The target is a 3-hydroxymyristoyl/3-hydroxydecanoyl-(acyl carrier protein) dehydratase from Epilithonimonas, an enzyme of bacterial fatty acid synthesis. The binding site lay across its N-terminal region and a later helix with its adjoining loop.

Target sequence: MENLLPNSDKDFIGNLIPQRFPFVMVGGLLEYSENHLISEFVIKEDNIFVNENTFQASGLIEHQAQSVALHTGYKYFLLGKESPTGYIGAIKSFEAEILPQIGDVLKSEATIINEMMGVTLVEIITKINDKVIAKSQMKTVVK

The binder was a 113-residue nanobody, numbered here sequentially rather than by an antibody scheme.

Starting sequence: DVQLVESGGGLVQPGGSLRLSCAASESIFSNNQMAWYRQGPGEQRELVAVITPGGNAFYADSVKGRFTISRDNAKNMVYLLMSNLRPEDTAVYYCNRPNFGPWGQGTQVTVSS

Folding the sequences together gives this model.
């Protein structure tokens, strides 16, 4: 496995996903393997999904989706291949027990359950201080 | 129009050193991360090192402590200083902006006694 991680360099992370300021909802890549990733994200006051100190559910969904995109981006980065275009094809489930606040550090664990013909089923678990605060399952499509 | 030109490769004994150079067009280089990749015989191309526009460098485990990536932003140049070379470092070395499609011809590095 590559000795590039953990990494939260803004240019490094930005190269791995298509989103740009102010729509970037991942800040760090902590761990990576063929079927697994751990991302990190700090909720800042100026984040576009923050309303009254609270990071909204739409922001959590976006953070989880970008964590999945980060896995694909890093895979192709390591191989020296042009990144494919990816989409969220479906959100099969999403549950949030609490919403993050300004200053919270999200750690999201994405696990690839099944991958076939450019479609990937991923389970994502988001934690703050090792407590699970949100879970989702998503299907992604690569064109 | 020339996009990427690697140079500085050659035949070297184990333990030796080489300095690779990469001349990149401004459109590839300016404000972008630049990286060195390598491809050994019968192998996939693999990342060796990457350097951000601001000069932060990251390395594959296999080369950390032996290789140094650097850049000269005024000249659109990227360098790879390779020290304490091993036979397993034998490969064609390529520079590029990560995730960019077109590649240069590379420069051959052969480490053999």
């Amino acid at each position: 496995m590559e000795n590039l991680l953990p990494n939260s360099d803004k240019d490094f992370i930005g190269n791995l996903i298509p989103q740009r300021f102010p729509f970037v909802m991942v800040g760090g890549l902590l761990e990576y393997s063929e079927n697994h990733l751990i991302s990190e994200f700090v909720i800042k006051e100026d984040n576009i999904f923050v309303n009254e100190n609270t990071f909204q559910a739409s922001g959590l969904i976006e953070h989880q989706a970008q964590s999945v995109a980060l896995h694909t981006g890093y895979k192709y980065f390591l191989l020296g291949k042009e990144s494919p275009t990816g989409y969220i094809g479906a959100i099969k489930s999403f549950e949030a027990e609490i919403l993050p606040q300004i200053g919270d550090v999200l750690k999201s664990e994405a696990t690839i359950i099944n991958e076939m013909m450019g479609v990937t089923l991923v389970e994502i678990i988001t934690k703050i201080n090792d407590k699970v605060i949100a879970k989702s399952q998503m299907k992604t499509v690569v064109k | 129009d020339v996009q990427l030109v690697e140079s500085g490769g050659g035949l070297v004994q184990p333990g030796g050193s080489l300095r690779l150079s990469c001349a990149a067009s401004e459109s590839i280089f300016s404000n972008n991360q630049m990286a060195w990749y390598r491809q050994g015989p019968g192998e996939q191309r693999e990342l060796v090192a990457v350097i951000t526009p601001g000069g932060n460098a990251f390395y594959a485990d296999s080369v950390k402590g032996r290789f140094t990536i650097s850049r000269d932003n005024a000249k659109n140049m990227v360098y790879l200083l390779m020290s304490n070379l091993r036979p397993e470092d034998t490969a064609v070395y390529y520079c590029n902006r990560p995730n960019f499609g077109p590649w240069g011809q590379g420069t051959q590095v052969t480490v053999s006694s």

All structures and effects on binding were computed, not measured. Each round mutated the parent sequence, meaning the best design up to that point.

## Round 1: positions 53 and 58

Lysine in place of Pro53 and histidine in place of Phe58 brought a large predicted loss in complex formation. In the parent, these CDR2 residues lay against the target, Pro53 on Asp11 and Phe58 on Leu4, Asn7 and Asp9. The variant could not be placed reliably, but the smaller, more polar histidine ring may have covered that surface poorly.

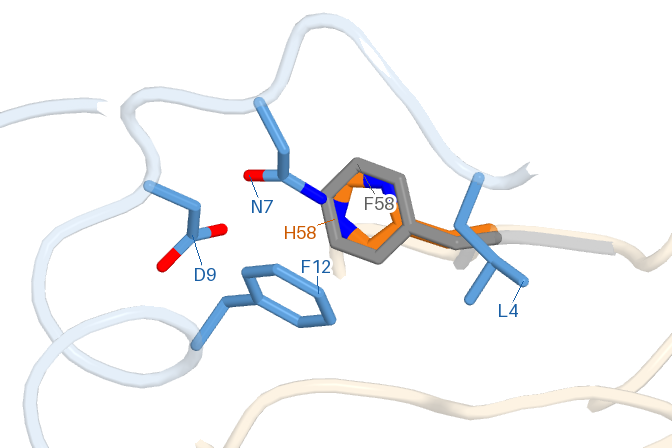
Histidine in place of Phe58 near target Leu4, Asn7, Asp9 and Phe12, with the old side chain gray, the new one orange and target residues blue. The close-ups each come from a single predicted structure, whose polar contacts are dashed; the text follows the consensus of the predictions, so the two can differ.

## Round 2: positions 58 and 99

Valine in place of Phe58 was assessed with arginine in place of Asn99, and the computed verdict was a heavy loss. In CDR3, Asn99 had hydrogen-bonded to target Asn15, Ser83 and the Lys81 backbone. No dependable complex emerged. Arginine was perhaps too long for those bonds, and valine too short to replace a ring.

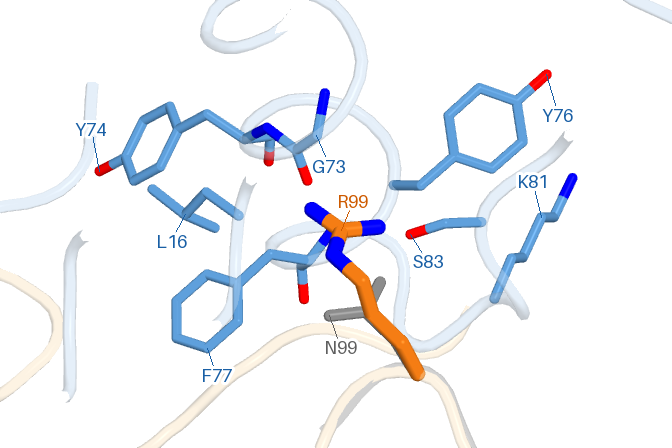
Arginine in place of Asn99, overlaid on the parent's pose near target Tyr76, Phe77, Lys81 and Ser83.

## Round 3: positions 53 and 98

Put simply, leucine in place of Pro53 and aspartate in place of Pro98 were predicted to make the binder hold much less tightly. The prolines had rested on target Asp11 and Phe77, respectively, and the new arrangement was uncertain. Removing both may have loosened two loops, while a carboxylate would poorly suit a phenyl ring.

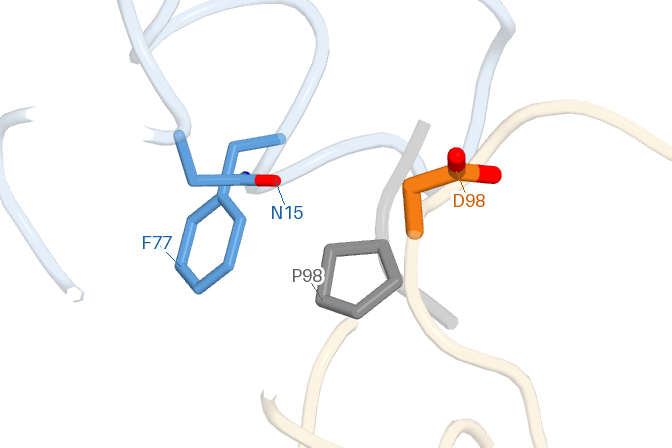
Aspartate in place of Pro98, overlaid on the parent's pose near target Asn15 and Phe77.

## Round 4: positions 50 and 56

With the parent as baseline, leucine in place of Val50 and serine in place of Asn56 lowered predicted affinity. Val50 had nestled against target Phe12 and Phe77, and Asn56 had hydrogen-bonded to Asp9. The variant's position was unresolved, though leucine may have crowded the rings or serine fallen short of Asp9.

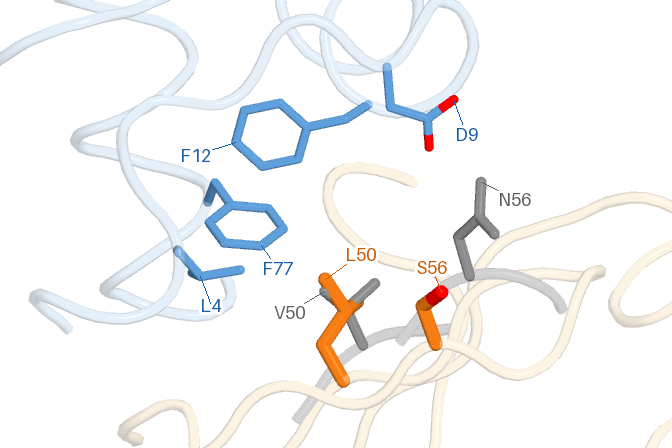
Leucine in place of Val50 and serine in place of Asn56, near target Leu4, Asp9, Phe12 and Phe77.

## Round 5: positions 33 and 52

Serine in place of Gln33 and tryptophan in place of Thr52 gave what was predicted to be a far poorer binder. Both original residues had touched target Asp11, with Gln33 of CDR1 also hydrogen-bonding to its backbone. No reliable model resulted. Serine possibly left a gap, or tryptophan demanded too much room.

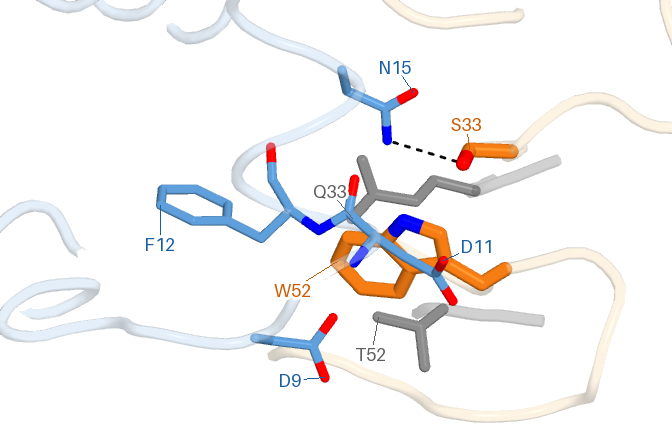
Tryptophan in place of Thr52 and serine in place of Gln33, near target Asp9, Asp11, Phe12 and Asn15.

## Round 6: positions 52 and 99

For arginine in place of Thr52 and leucine in place of Asn99, the predicted consequence was a large loss, with no settled binding mode. Arginine might in principle have paired with target Asp11, but it is much bulkier than threonine. Leucine resembles asparagine in size but cannot form its side-chain hydrogen bonds.

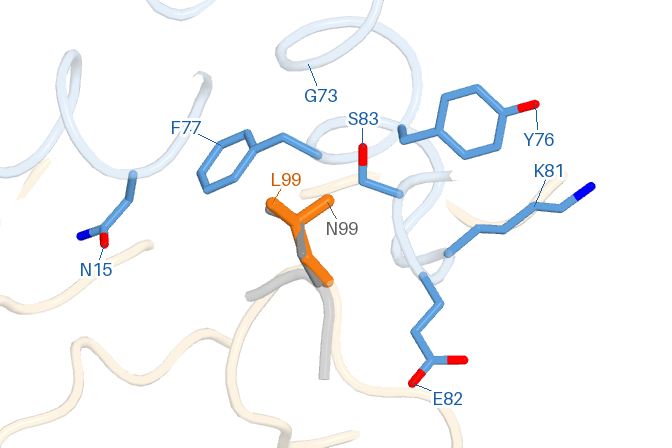
Leucine in place of Asn99, near target Asn15, Phe77, Lys81 and Ser83.

## Round 7: positions 56 and 99

Threonine in place of Asn56 and isoleucine in place of Asn99 drew a computed verdict of much weaker binding. The complex was too uncertain to read. Both mutations replaced an amide with a β-branched side chain, plausibly disrupting the bonds to target Asp9 and around Ser83.

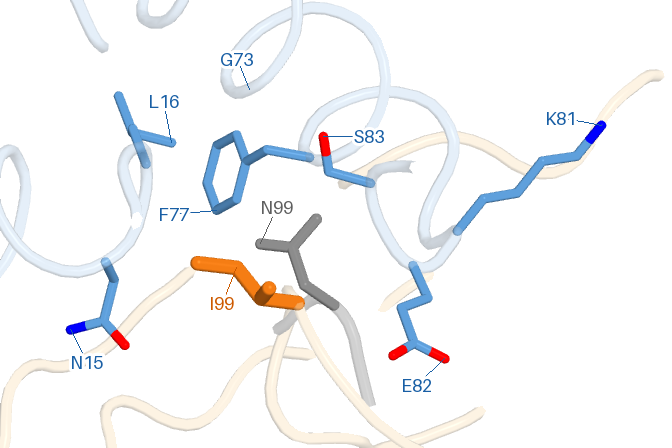
Isoleucine in place of Asn99, near target Asn15, Phe77, Lys81 and Ser83.

## Round 8: positions 53 and 99

In short, leucine in place of Pro53 and aspartate in place of Asn99 were expected to weaken the binder's grip. Again no trustworthy pose was found. Aspartate keeps asparagine's shape but loses its hydrogen-bond donor and brings a negative charge near target Glu82. The drop was milder than in round 3, which shared Leu53, suggesting that position 99 tolerated aspartate better than position 98.

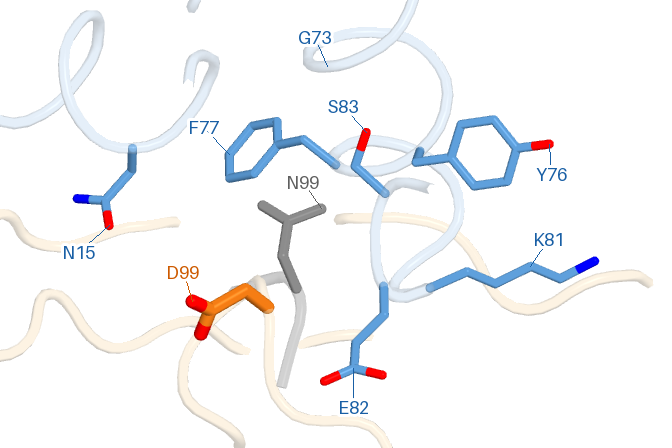
Aspartate in place of Asn99, near target Asn15, Lys81, Glu82 and Ser83.

## Round 9: positions 31 and 33

Relative to the parent, glycine in place of Asn31 and methionine in place of Gln33 greatly raised predicted affinity. Position 31 made no lasting contact before or after. Position 33 gave up its hydrogen bond to the target's Asp11 backbone and settled against Phe12 and Asn15, while binder Asn99 lost its bond to Lys81. Flexible, nonpolar methionine probably suited this partly aromatic surface, although glycine may also have helped the loop adjust. The variant became the parent.

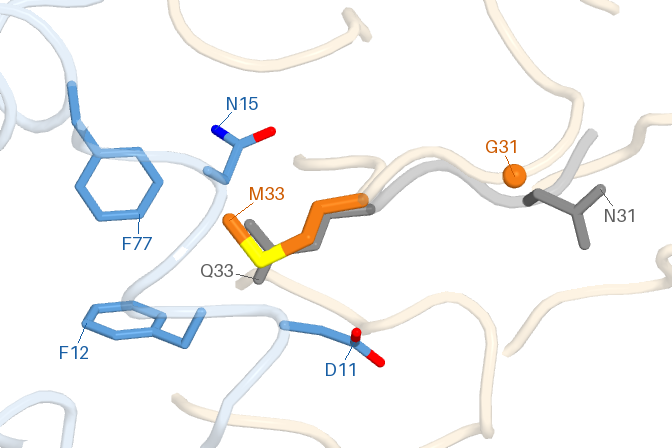
Methionine in place of Gln33 and glycine in place of Asn31, with target Asp11, Phe12, Asn15 and Phe77.

## Round 10: positions 56 and 99

Arginine in place of Asn56 and serine in place of Asn99 made a far poorer binder in the prediction. In this parent, Asn56 bonded to target Asp9, while Asn99 touched Phe77 and bonded to Ser83. The variant had no dependable placement. Both replacements can hydrogen-bond, so a mismatch in length may have been the difficulty.

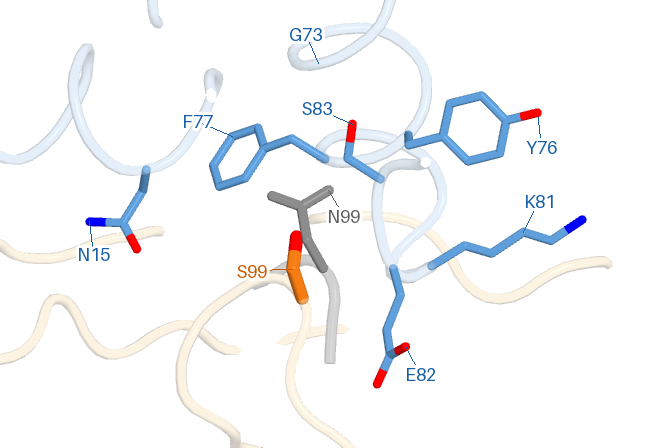
Serine in place of Asn99, near target Asn15, Phe77, Lys81 and Ser83.

## Round 11: positions 100 and 101

Tyrosine in place of Phe100 and threonine in place of Gly101 produced a predicted gain in complex formation. Both CDR3 positions had only grazed target Glu82. Tyr100 kept no consistent contact, but Thr101 hydrogen-bonded to Glu82, a natural pairing of hydroxyl and carboxylate that may explain the gain. Elsewhere, binder Tyr37 reached Leu79, Pro98 reached Asn15, and Tyr59 formed a backbone hydrogen bond with Leu4. Both mutations were carried forward.

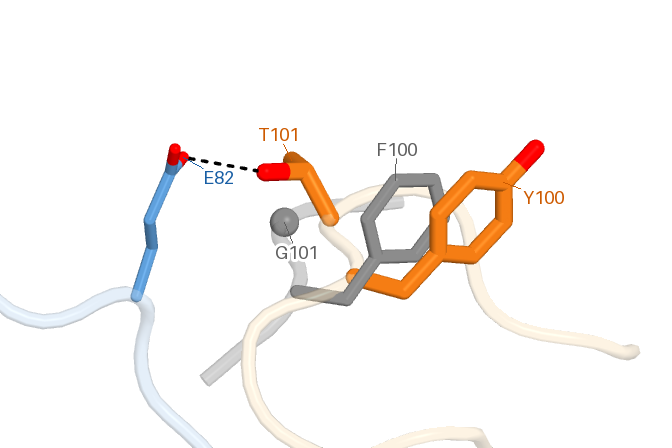
Threonine in place of Gly101 and tyrosine in place of Phe100, with target Glu82.

## Round 12: positions 53 and 58

On isoleucine in place of Pro53 and methionine in place of Phe58, the computed verdict was a large loss. Ile53 still touched target Asp11. However, Phe58 had spanned Glu2, Asn3, Leu4, Asn7 and Asp9, whereas Met58 met only Leu4 and Phe12, suggesting that a broad ring mattered. Binder Met33, Tyr37 and Val50 lost contact with Asp11, Leu79 and Phe12, respectively, and binder Asp61 came close to the like-charged Glu2.

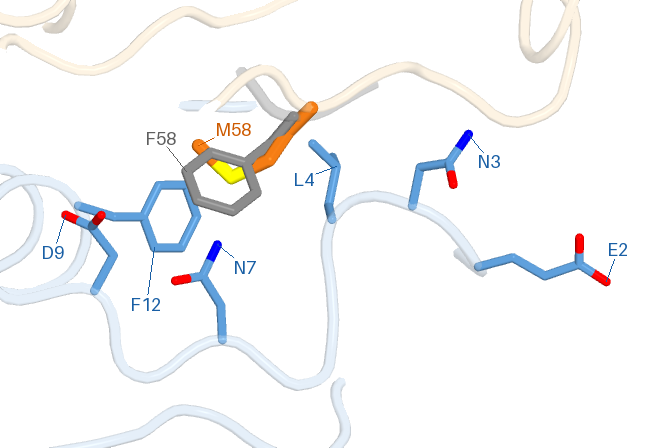
Methionine in place of Phe58, near target Glu2, Asn3, Leu4, Asn7, Asp9 and Phe12.

## Round 13: positions 53 and 59

Put simply, serine in place of Pro53 and tryptophan in place of Tyr59 were predicted to tighten binding. Ser53 hydrogen-bonded to target Asp11, which proline had merely touched. Trp59, like tyrosine, lay against Met1 and made backbone bonds with Glu2 and Leu4. Binder Ala57 and Ile69 now also met Met1, and Ala57 added a backbone bond with Glu2, although Met33 lost Asp11 and Pro98 lost Asn15. The new hydroxyl, a better-seated target N-terminus, or both could account for the gain. This variant became the parent.

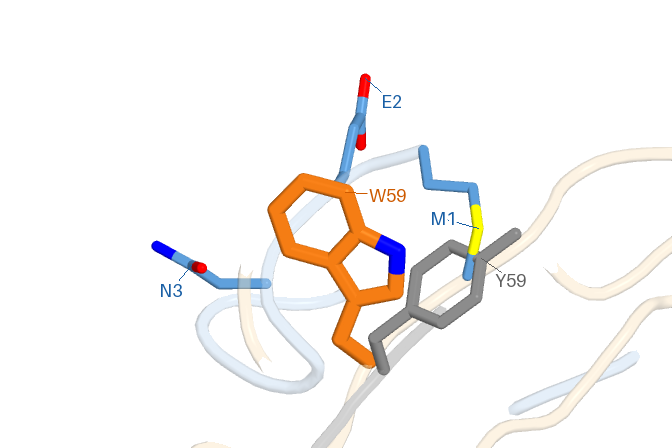
Tryptophan in place of Tyr59, near target Met1, Glu2 and Asn3.

## Round 14: positions 58 and 99

Against that baseline, leucine in place of Phe58 and aspartate in place of Asn99 sharply lowered predicted affinity. Leu58 retained only target Leu4 from the ring's broad footprint. Asp99 kept the bond to the Ser83 backbone but pressed against Glu82, where repulsion was likely. Binder Val50, Asn56 and Ile69 also lost their contacts with Phe12, Asp9 and Met1, respectively.

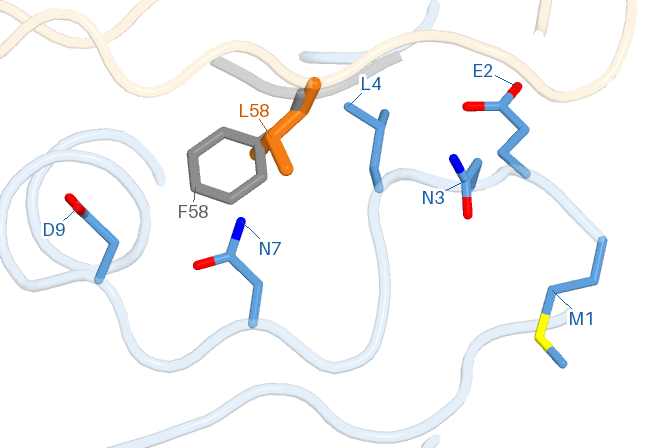
Leucine in place of Phe58, near target Met1, Glu2, Asn3, Leu4, Asn7 and Asp9.

## Round 15: positions 33 and 59

Glutamine in place of Met33 and tyrosine in place of Trp59, both reversions, gave a binder expected to be far poorer than the parent. Gln33 touched target Asn15 but lost methionine's contacts with Phe12 and Phe77. Tyr59 kept its backbone bonds but no longer touched Met1. Binder Ala57 and Thr68 also lost Met1, and the Ala57 bond to Glu2 disappeared. Reduced nonpolar packing at either position could explain the result.

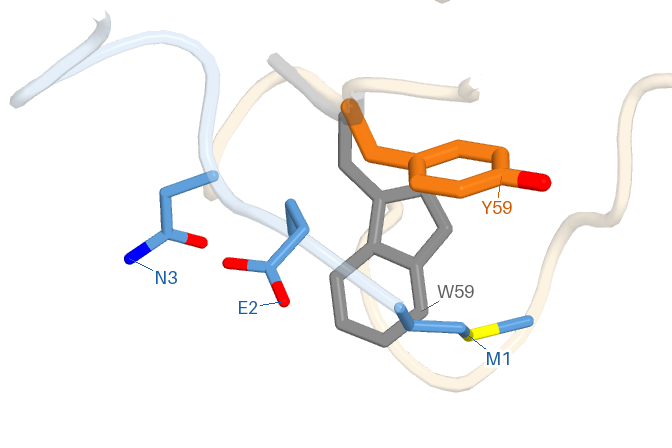
Tyrosine in place of Trp59, near target Met1, Glu2 and Asn3.

## What the predictions favor

The best design came from round 13 and carried Gly31, Met33, Ser53, Trp59, Tyr100 and Thr101. Its interface was modelled with confidence, and it was predicted to bind far better than the starting design.

Final sequence: DVQLVESGGGLVQPGGSLRLSCAASESIFSGNMMAWYRQGPGEQRELVAVITSGGNAFWADSVKGRFTISRDNAKNMVYLLMSNLRPEDTAVYYCNRPNYTPWGQGTQVTVSS

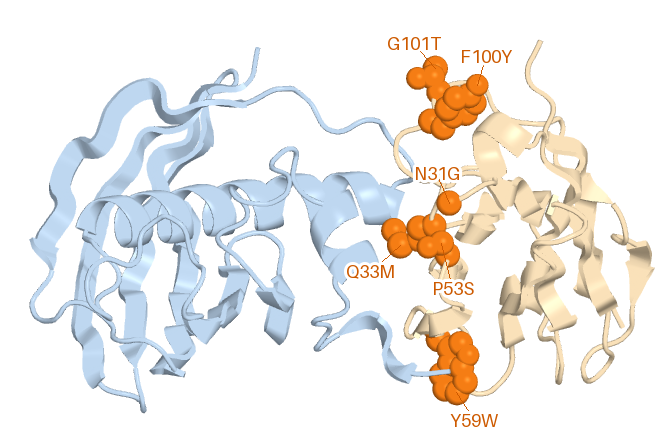
The final complex, with the target pale blue, the binder pale orange and side chains that differ from the start as orange spheres.

Because mutations came in pairs, individual preferences remain inferences. The predictions favor nonpolar cover for target Phe12, Phe77 and Leu78, shared among binder Met33, Leu47, Val50 and Pro98, with framework Tyr37 and Trp103 lying against Gly80. At the target's N-terminus, they favor a broad phenyl ring at binder position 58, tryptophan at 59, and backbone pairing through 57 and 59.

For the target's acidic residues, the predictions favor compact, neutral hydrogen-bond donors: Asn56 for Asp9, Ser53 for Asp11 and Thr101 for Glu82, with Asn99 holding the Ser83 backbone. They argue against bulk at position 52, long or aliphatic replacements at 53, negative charge at 98 or 99, and any of the tested substitutes for Asn56, Phe58 or Asn99. Every variant that introduced lysine or arginine was predicted to bind less well, despite the acidic residues at the site.